Student: The target is a DUF6238 family protein from Streptomycetaceae. What is its site like?

Tutor: It is mostly helical, with an adjoining loop, and mixes hydrophobic side chains with charged ones. Every structure and every effect on binding we discuss is computed, not measured.

Student: Here is the target sequence: MSHDLPDLSDRSDLLRFASAAVDVHHHTRLAEGVPLSRSELDDLHAHAVALLALLDTATARTRPHAPTAGDHLHNARLRLWQAGDHLHDAYHATPRPDGTKPTRDACASRLPDGAPDLTICQRHSVAAARLRQITTPTDLHAPAPGLLRR

And here is the starting design, a 72-residue minibinder: MSKLAQLDLTEAKIVSAEAMLKWLKRVLEEVKQNPGPKAEEDIRQIKAAIVLTKRELARKRAKYARIKREMQ

The predicted pose of the binder on its target:
């Protein structure tokens, strides 16, 4: 096997993800007076969706055997999707270097073929497709009982 | 940006893309097995996202290897 890439077989998926997140923190400079770029917001959204994917798996493994823990993991994946939704909005609220702000409609209309990389809009659209499988708009926006009873 | 920093950021993008690809494949299978009202559109979009994620992963892995060689 190639040693030019990280040997992912030596780490759990969760540890590999956590290591990558720490690396992003080390290289993302939040310099005073410099707002996050669209590229940085795209990267944050990508990591949020990657964590969502891990929580999705964790929920599926846990809920049948430990329903209370599984329900909390389910709620965690719902809140993480909402965080990704806000990152997607922040991306569209951030001007390009030329000062323009393409609309969310223009972003969505550029699905799919011919693009060299998965855009933030395509990533978010697929995350929304999964969300529709696991919840409803009403349940998504309902207050989480544990959070409200503190 | 230093070569080491570029290598670490490229690795992070590889890890994110690998996680995305695994998940897209799982979601595709679940949509096929439990279709909802938008299943046909969702399947089309998920298949397209899989293709694009595979292309991105290949490019980032090539970039990683190139940077690694330049550091030697």
């Amino acid at each position: 096997m190639s040693h030019d890439l990280p040997d992912l077989s030596d780490r759990s998926d969760l540890l590999r993800f956590a290591s990558a997140a720490v690396d992003v923190h080390h290289h993302t400079r939040l310099a005073e007076g410099v707002p996050l770029s669209r590229s940085e917001l795209d990267d944050l959204h990508a990591h949020a969706v990657a964590l969502l994917a891990l929580l999705d798996t964790a929920t599926a493994r846990t809920r049948p055997h430990a329903p209370t823990a599984g329900d909390h993991l389910h709620n965690a994946r719902l809140r993480l999707w909402q965080a990704g939704d806000h990152l997607h909005d922040a991306y569209h609220a951030t001007p390009r270097p030329d000062g323009t702000k393409p609309t969310r409609d223009a972003c969505a209309s550029r699905l799919p073929d011919g693009a060299p990389d998965l855009t933030i809009c395509q990533r978010h659209s697929v995350a929304a497709a999964r969300l529709r499988q696991i919840t409803t708009p009403t349940d998504l926006h309902a207050p989480a009982p544990g959070l409200l009873r503190r | 940006m230093s070569k080491l920093a570029q290598l670490d950021l490229t690795e992070a993008k590889i890890v994110s893309a690998e996680a995305m690809l695994k998940w897209l494949k799982r979601v595709l299978e679940e949509v096929k097995q439990n279709p909802g009202p938008k299943a046909e559109e969702d399947i089309r979009q998920i298949k397209a996202a899989i293709v694009l994620t595979k292309r991105e992963l290949a490019r980032k892995r090539a970039k990683y290897a190139r940077i690694k060689r330049e550091m030697q």

Each step makes a substitution in the current lead, the best design so far. What does K13R do in the binder's first helix?

Tutor: It scores level with the start. K13 only grazes target D43, and arginine finds no steady partner, so there seems to be little at stake. Binder D8 also loses its hydrogen bond to target H27, without evident cost. The start remains the current lead.

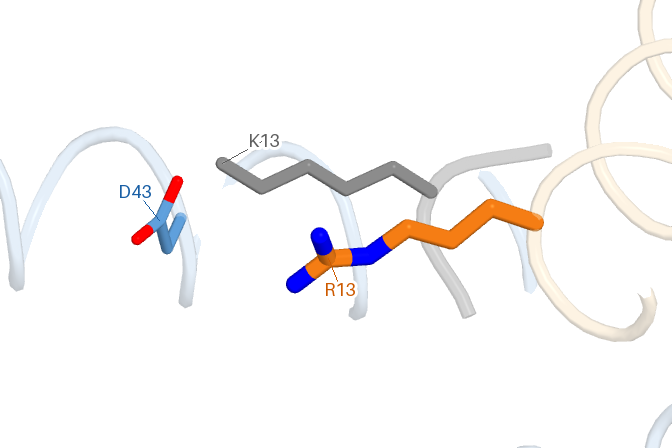
K13R beside target D43, with the old side chain in gray, the new one in orange and target residues in blue. Each close-up shows one of several predicted models, with close polar atoms joined by dashes; the description keeps to bonds found in a majority of the models.

Student: What about Q45L, in the second helix?

Tutor: Predicted binding is about the same, so Q45 stays. Glutamine hydrogen-bonds to target S125, whereas leucine rests against S125 and V126. The nonpolar contact may simply offset the lost bond.

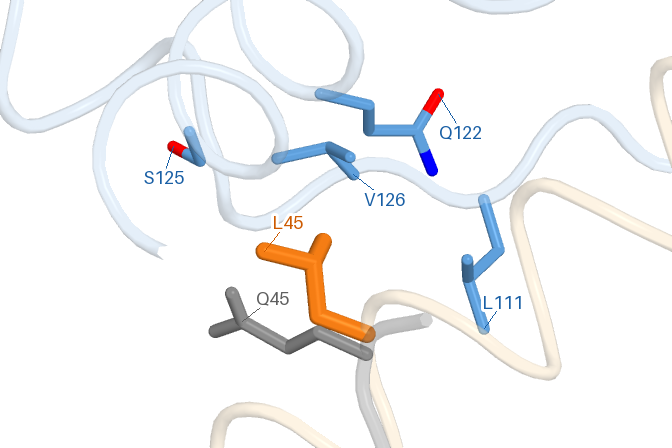
Q45L with target L111, Q122, S125 and V126.

Student: Back in the first helix, how does E11Q fare?

Tutor: The calculation has no real preference, and E11 is retained. Glutamine removes a negative charge near target D23 and touches target L5. That sounds helpful, but binder D8 and M20 lose contact with target H27 and R123, respectively, which may cancel any benefit.

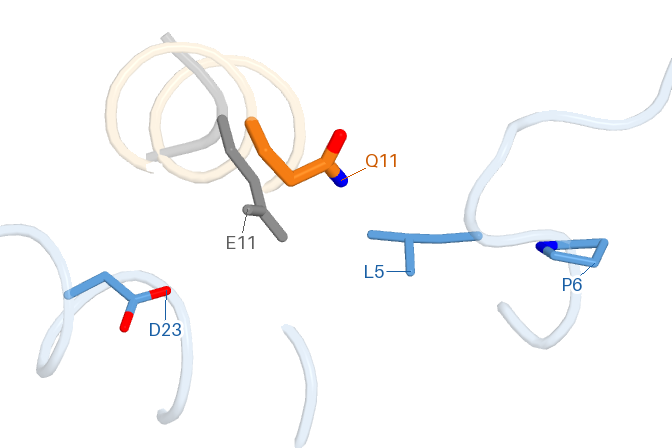
E11Q with target L5, P6 and D23.

Student: And E18M, further along that helix?

Tutor: It ranks alongside the start and is set aside. E18 has no steady partner in this design, while methionine reaches target P6 and L8. Contact near the target's N-terminus apparently adds little overall.

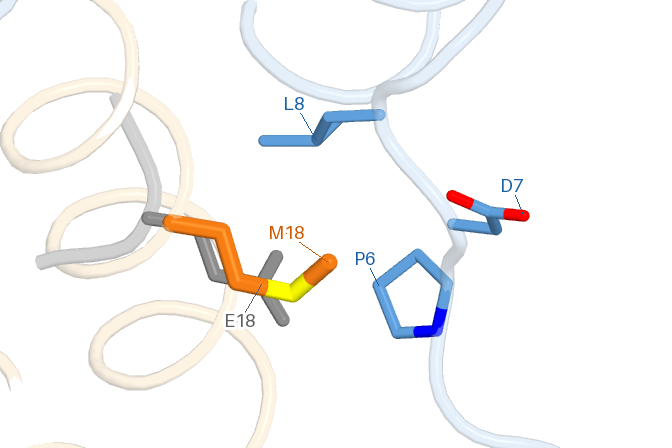
E18M with target P6, D7 and L8.

Student: What happens when V15E introduces a charge?

Tutor: Modelled binding hardly changes, so V15 stays. Valine lies against target R16, F17 and A20. Glutamate keeps only R16 but forms a salt bridge with it, plausibly an even exchange of hydrophobic contact for charge pairing.

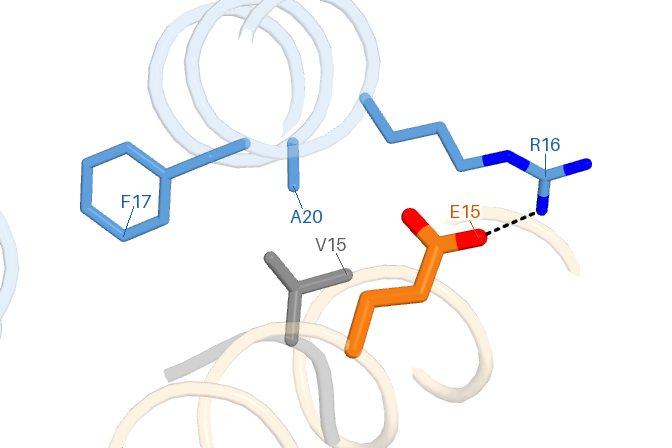
V15E with target R16, F17 and A20.

Student: How does A12V compare?

Tutor: It scores about the same and is not kept. Alanine in the first helix meets target A20, and the larger valine extends to V24 as well. There seems to be room here, but little reward for filling it.

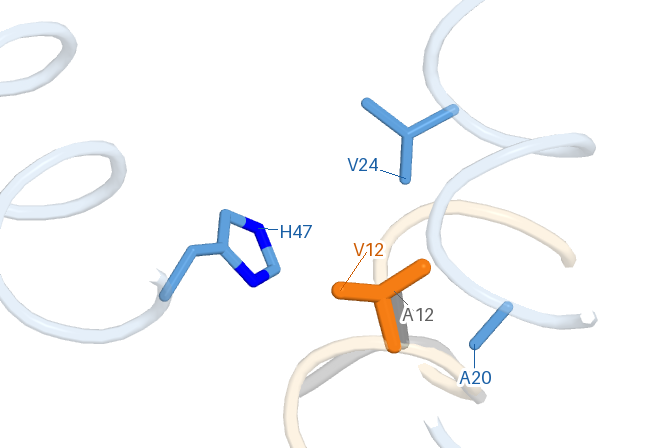
A12V with target A20, V24 and H47.

Student: What does M20F do, in the middle of the first helix?

Tutor: It is predicted to strengthen binding, and this design becomes the current lead. Methionine contacts target V49 and R123. Phenylalanine keeps both and adds L118 and V126. Its broad, rigid ring probably fills this largely hydrophobic patch more completely than the slender, flexible methionine.

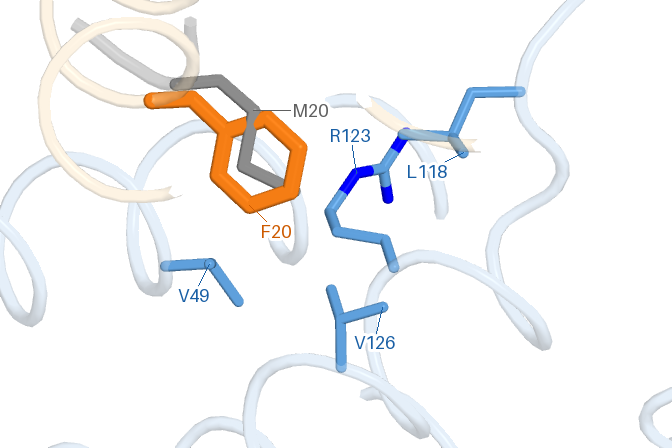
M20F with target V49, L118, R123 and V126.

Student: With F20 in place, what about D8I?

Tutor: It is neither favored nor disfavored, so D8 remains. Aspartate hydrogen-bonds to target H27 but sits near the like-charged D23. Isoleucine gives up both the bond and the repulsion, lying against target D23, V24 and H27. Binder A5 and A12 lose contacts too, so gains and losses may balance.

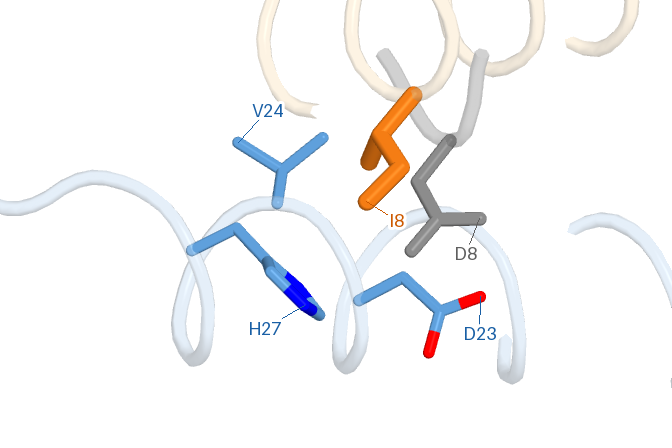
D8I with target D23, V24 and H27.

Student: And A5S, near the binder's N-terminus?

Tutor: The prediction is essentially unchanged, and A5 stays. Alanine touches target H27, and serine's hydroxyl makes a hydrogen bond to it instead. At the edge of an interface, such a bond may be worth little more than one to water.

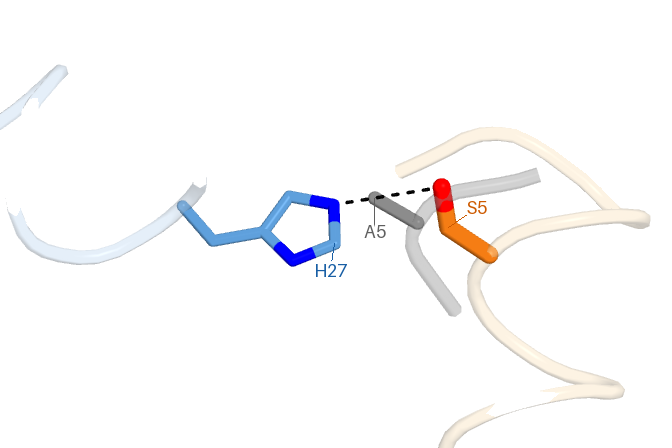
A5S with target H27.

Student: Returning to position 15, how does V15W do?

Tutor: It scores below the current lead and is dropped. Valine here contacts target R16 and F17. Tryptophan contacts R16 and A20, while binder D8 loses its contact with target D23 and its bond to H27. V15E also gives up F17 and disturbs D8 without penalty, so the ring's bulk is a likelier cause, though the contacts do not settle it.

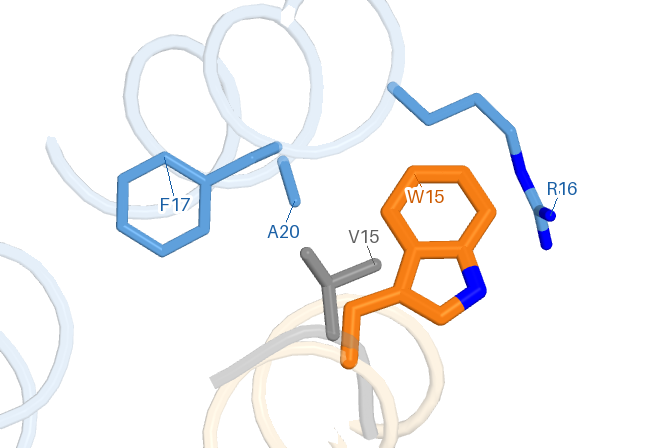
V15W with target R16, F17 and A20.

Student: What about L52K, in the second helix?

Tutor: It is predicted to bind about equally well, and L52 is retained. Lysine preserves leucine's contact with target L118 and adds a hydrogen bond to Q122. Its long carbon chain probably stands in for leucine, with the charged tip bringing no net gain.

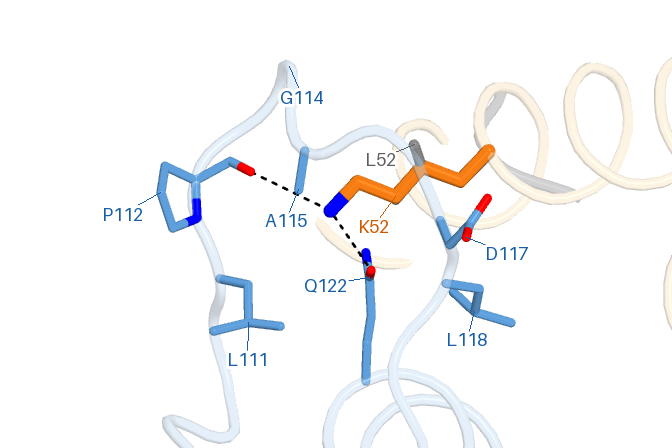
L52K with target residues including P112, L118 and Q122.

Student: How does E30N fare, late in the first helix?

Tutor: It scores on a par with the current lead, which stays. Glutamate forms a salt bridge with target R130 and a backbone hydrogen bond to Q133. Asparagine keeps only the backbone bond, suggesting that the salt bridge is dispensable.

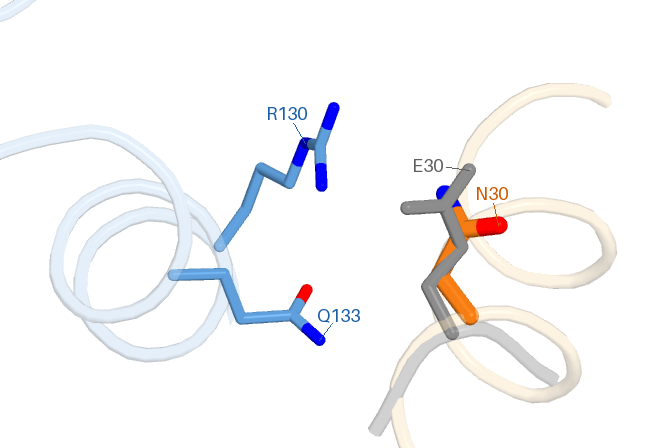
E30N with target R130 and Q133.

Student: And A19I, next to binder F20?

Tutor: The calculation favors it, so the current lead now carries I19 and F20. Alanine reaches only target L54, whereas isoleucine also meets F17 and A50. The branched hydrocarbon side chain likely fills space that a methyl group leaves open, burying more of the target's nonpolar surface.

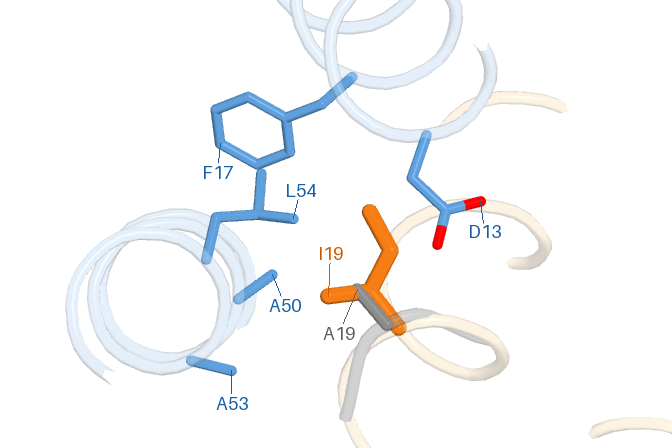
A19I with target residues including F17, A50 and L54.

Student: What does F20D do to that design?

Tutor: It is predicted to bind worse, so F20 stays. The ring's contacts with target V49, L118, R123 and V126 give way to faint ones with V49, A50 and A53, and binder I19 loses target A50. Aspartate is probably too short for the patch, and its charge costly to bury. Phenylalanine's advantage over methionine fits the same need for hydrophobic bulk.

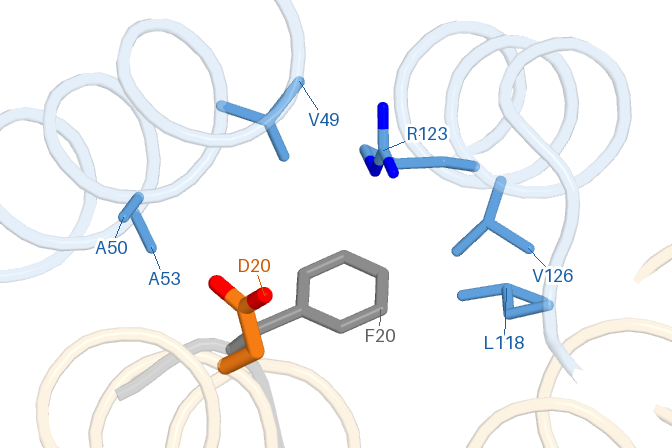
F20D with target V49, A50, A53, L118, R123 and V126.

Student: What about R59V, far along the second helix?

Tutor: There is no appreciable change in predicted binding, and R59 is kept. Arginine lies against target P116, hydrogen-bonds to its backbone and pairs with D117. Valine makes no lasting contact at all. Those loop interactions look substantial but apparently contribute little, perhaps because water competes for them.

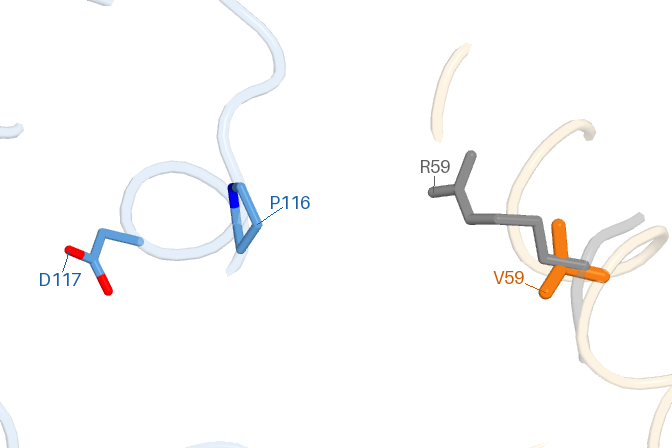
R59V with target P116 and D117.

Student: How does E30A compare?

Tutor: It comes out even and is not carried forward. Alanine loses the salt bridge and only brushes target R130 and Q133, while binder N34 picks up a backbone hydrogen bond to Q133. As with E30N, the charge seems optional.

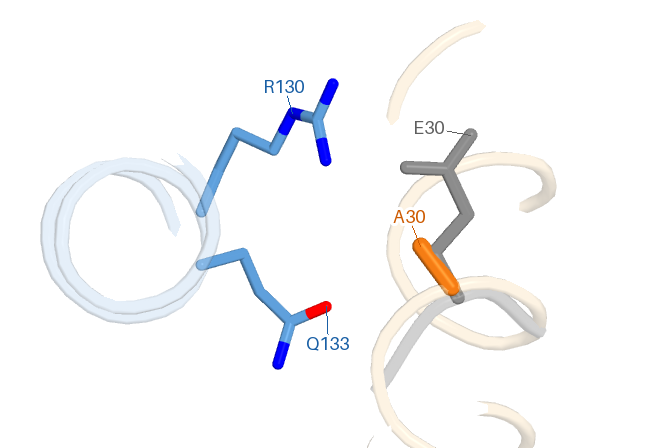
E30A with target R130 and Q133.

Student: And a polar substitution at position 12, A12Q?

Tutor: The calculation rates it about the same, so A12 stays. Alanine now only skims target A20 and V24. Glutamine settles against both and hydrogen-bonds to H47, though binder D8 loses touch with target H27. Together with A12V, this suggests a tolerant position.

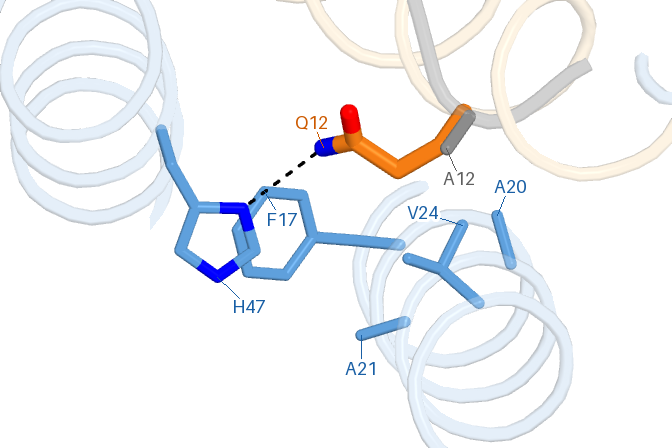
A12Q with target residues including A20, V24 and H47.

Student: What happens with W23R, in the first helix?

Tutor: It is predicted to weaken binding, and W23 is retained. Tryptophan spreads across target L52, A53, D56, A127 and R130, and hydrogen-bonds to D56. Arginine keeps A53 and forms a salt bridge with D56, but brings its positive charge close to R130. Binder E30 also loses its bond to target Q133, and binder D42 parts from target A129 and R132. The new salt bridge probably cannot repay the lost aromatic surface and added repulsion.

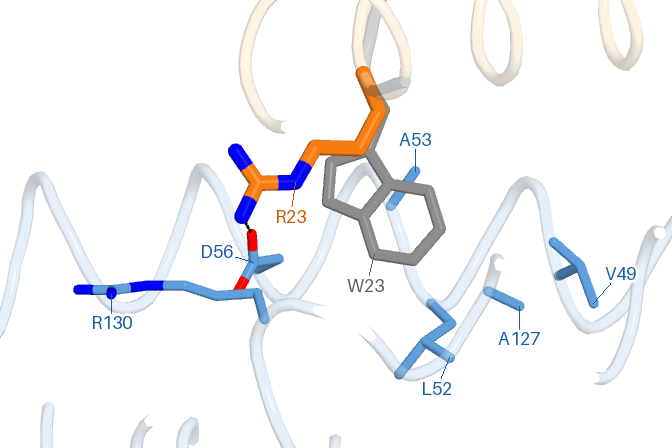
W23R with target V49, L52, A53, D56, A127 and R130.

Student: Which design ranks highest overall?

Tutor: The one combining M20F and A19I. It scores far above the start, and its interface is predicted with confidence. Its sequence is: MSKLAQLDLTEAKIVSAEIFLKWLKRVLEEVKQNPGPKAEEDIRQIKAAIVLTKRELARKRAKYARIKREMQ

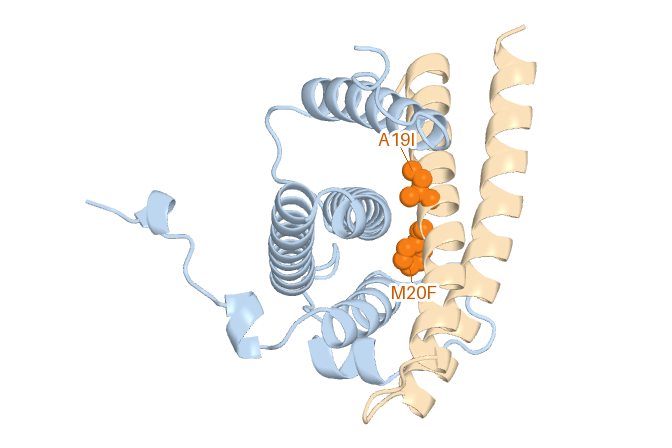
The final complex, with the target in pale blue, the binder in pale orange and the changed side chains, I19 and F20, as orange spheres.

Student: So what does this target want from a binder?

Tutor: The predictions favor a hydrophobic cluster in the middle of the binder's first helix. Position 19 does well with a branched nonpolar side chain against target F17, A50 and L54. Position 20 prefers an aromatic ring among target V49, L118, R123 and V126. Position 23 suits tryptophan, which covers the surface around target A53 and A127 while hydrogen-bonding to D56.

Outside that cluster, the substitutions at binder positions 5, 8, 11, 12, 13, 18, 30, 45, 52 and 59, taken singly, leave predicted binding about the same, even when hydrogen bonds or salt bridges come and go. The calculation disfavors tryptophan's bulk at position 15 and charged replacements for the rings at 20 and 23. It favors keeping those rings and filling the nonpolar space beside them.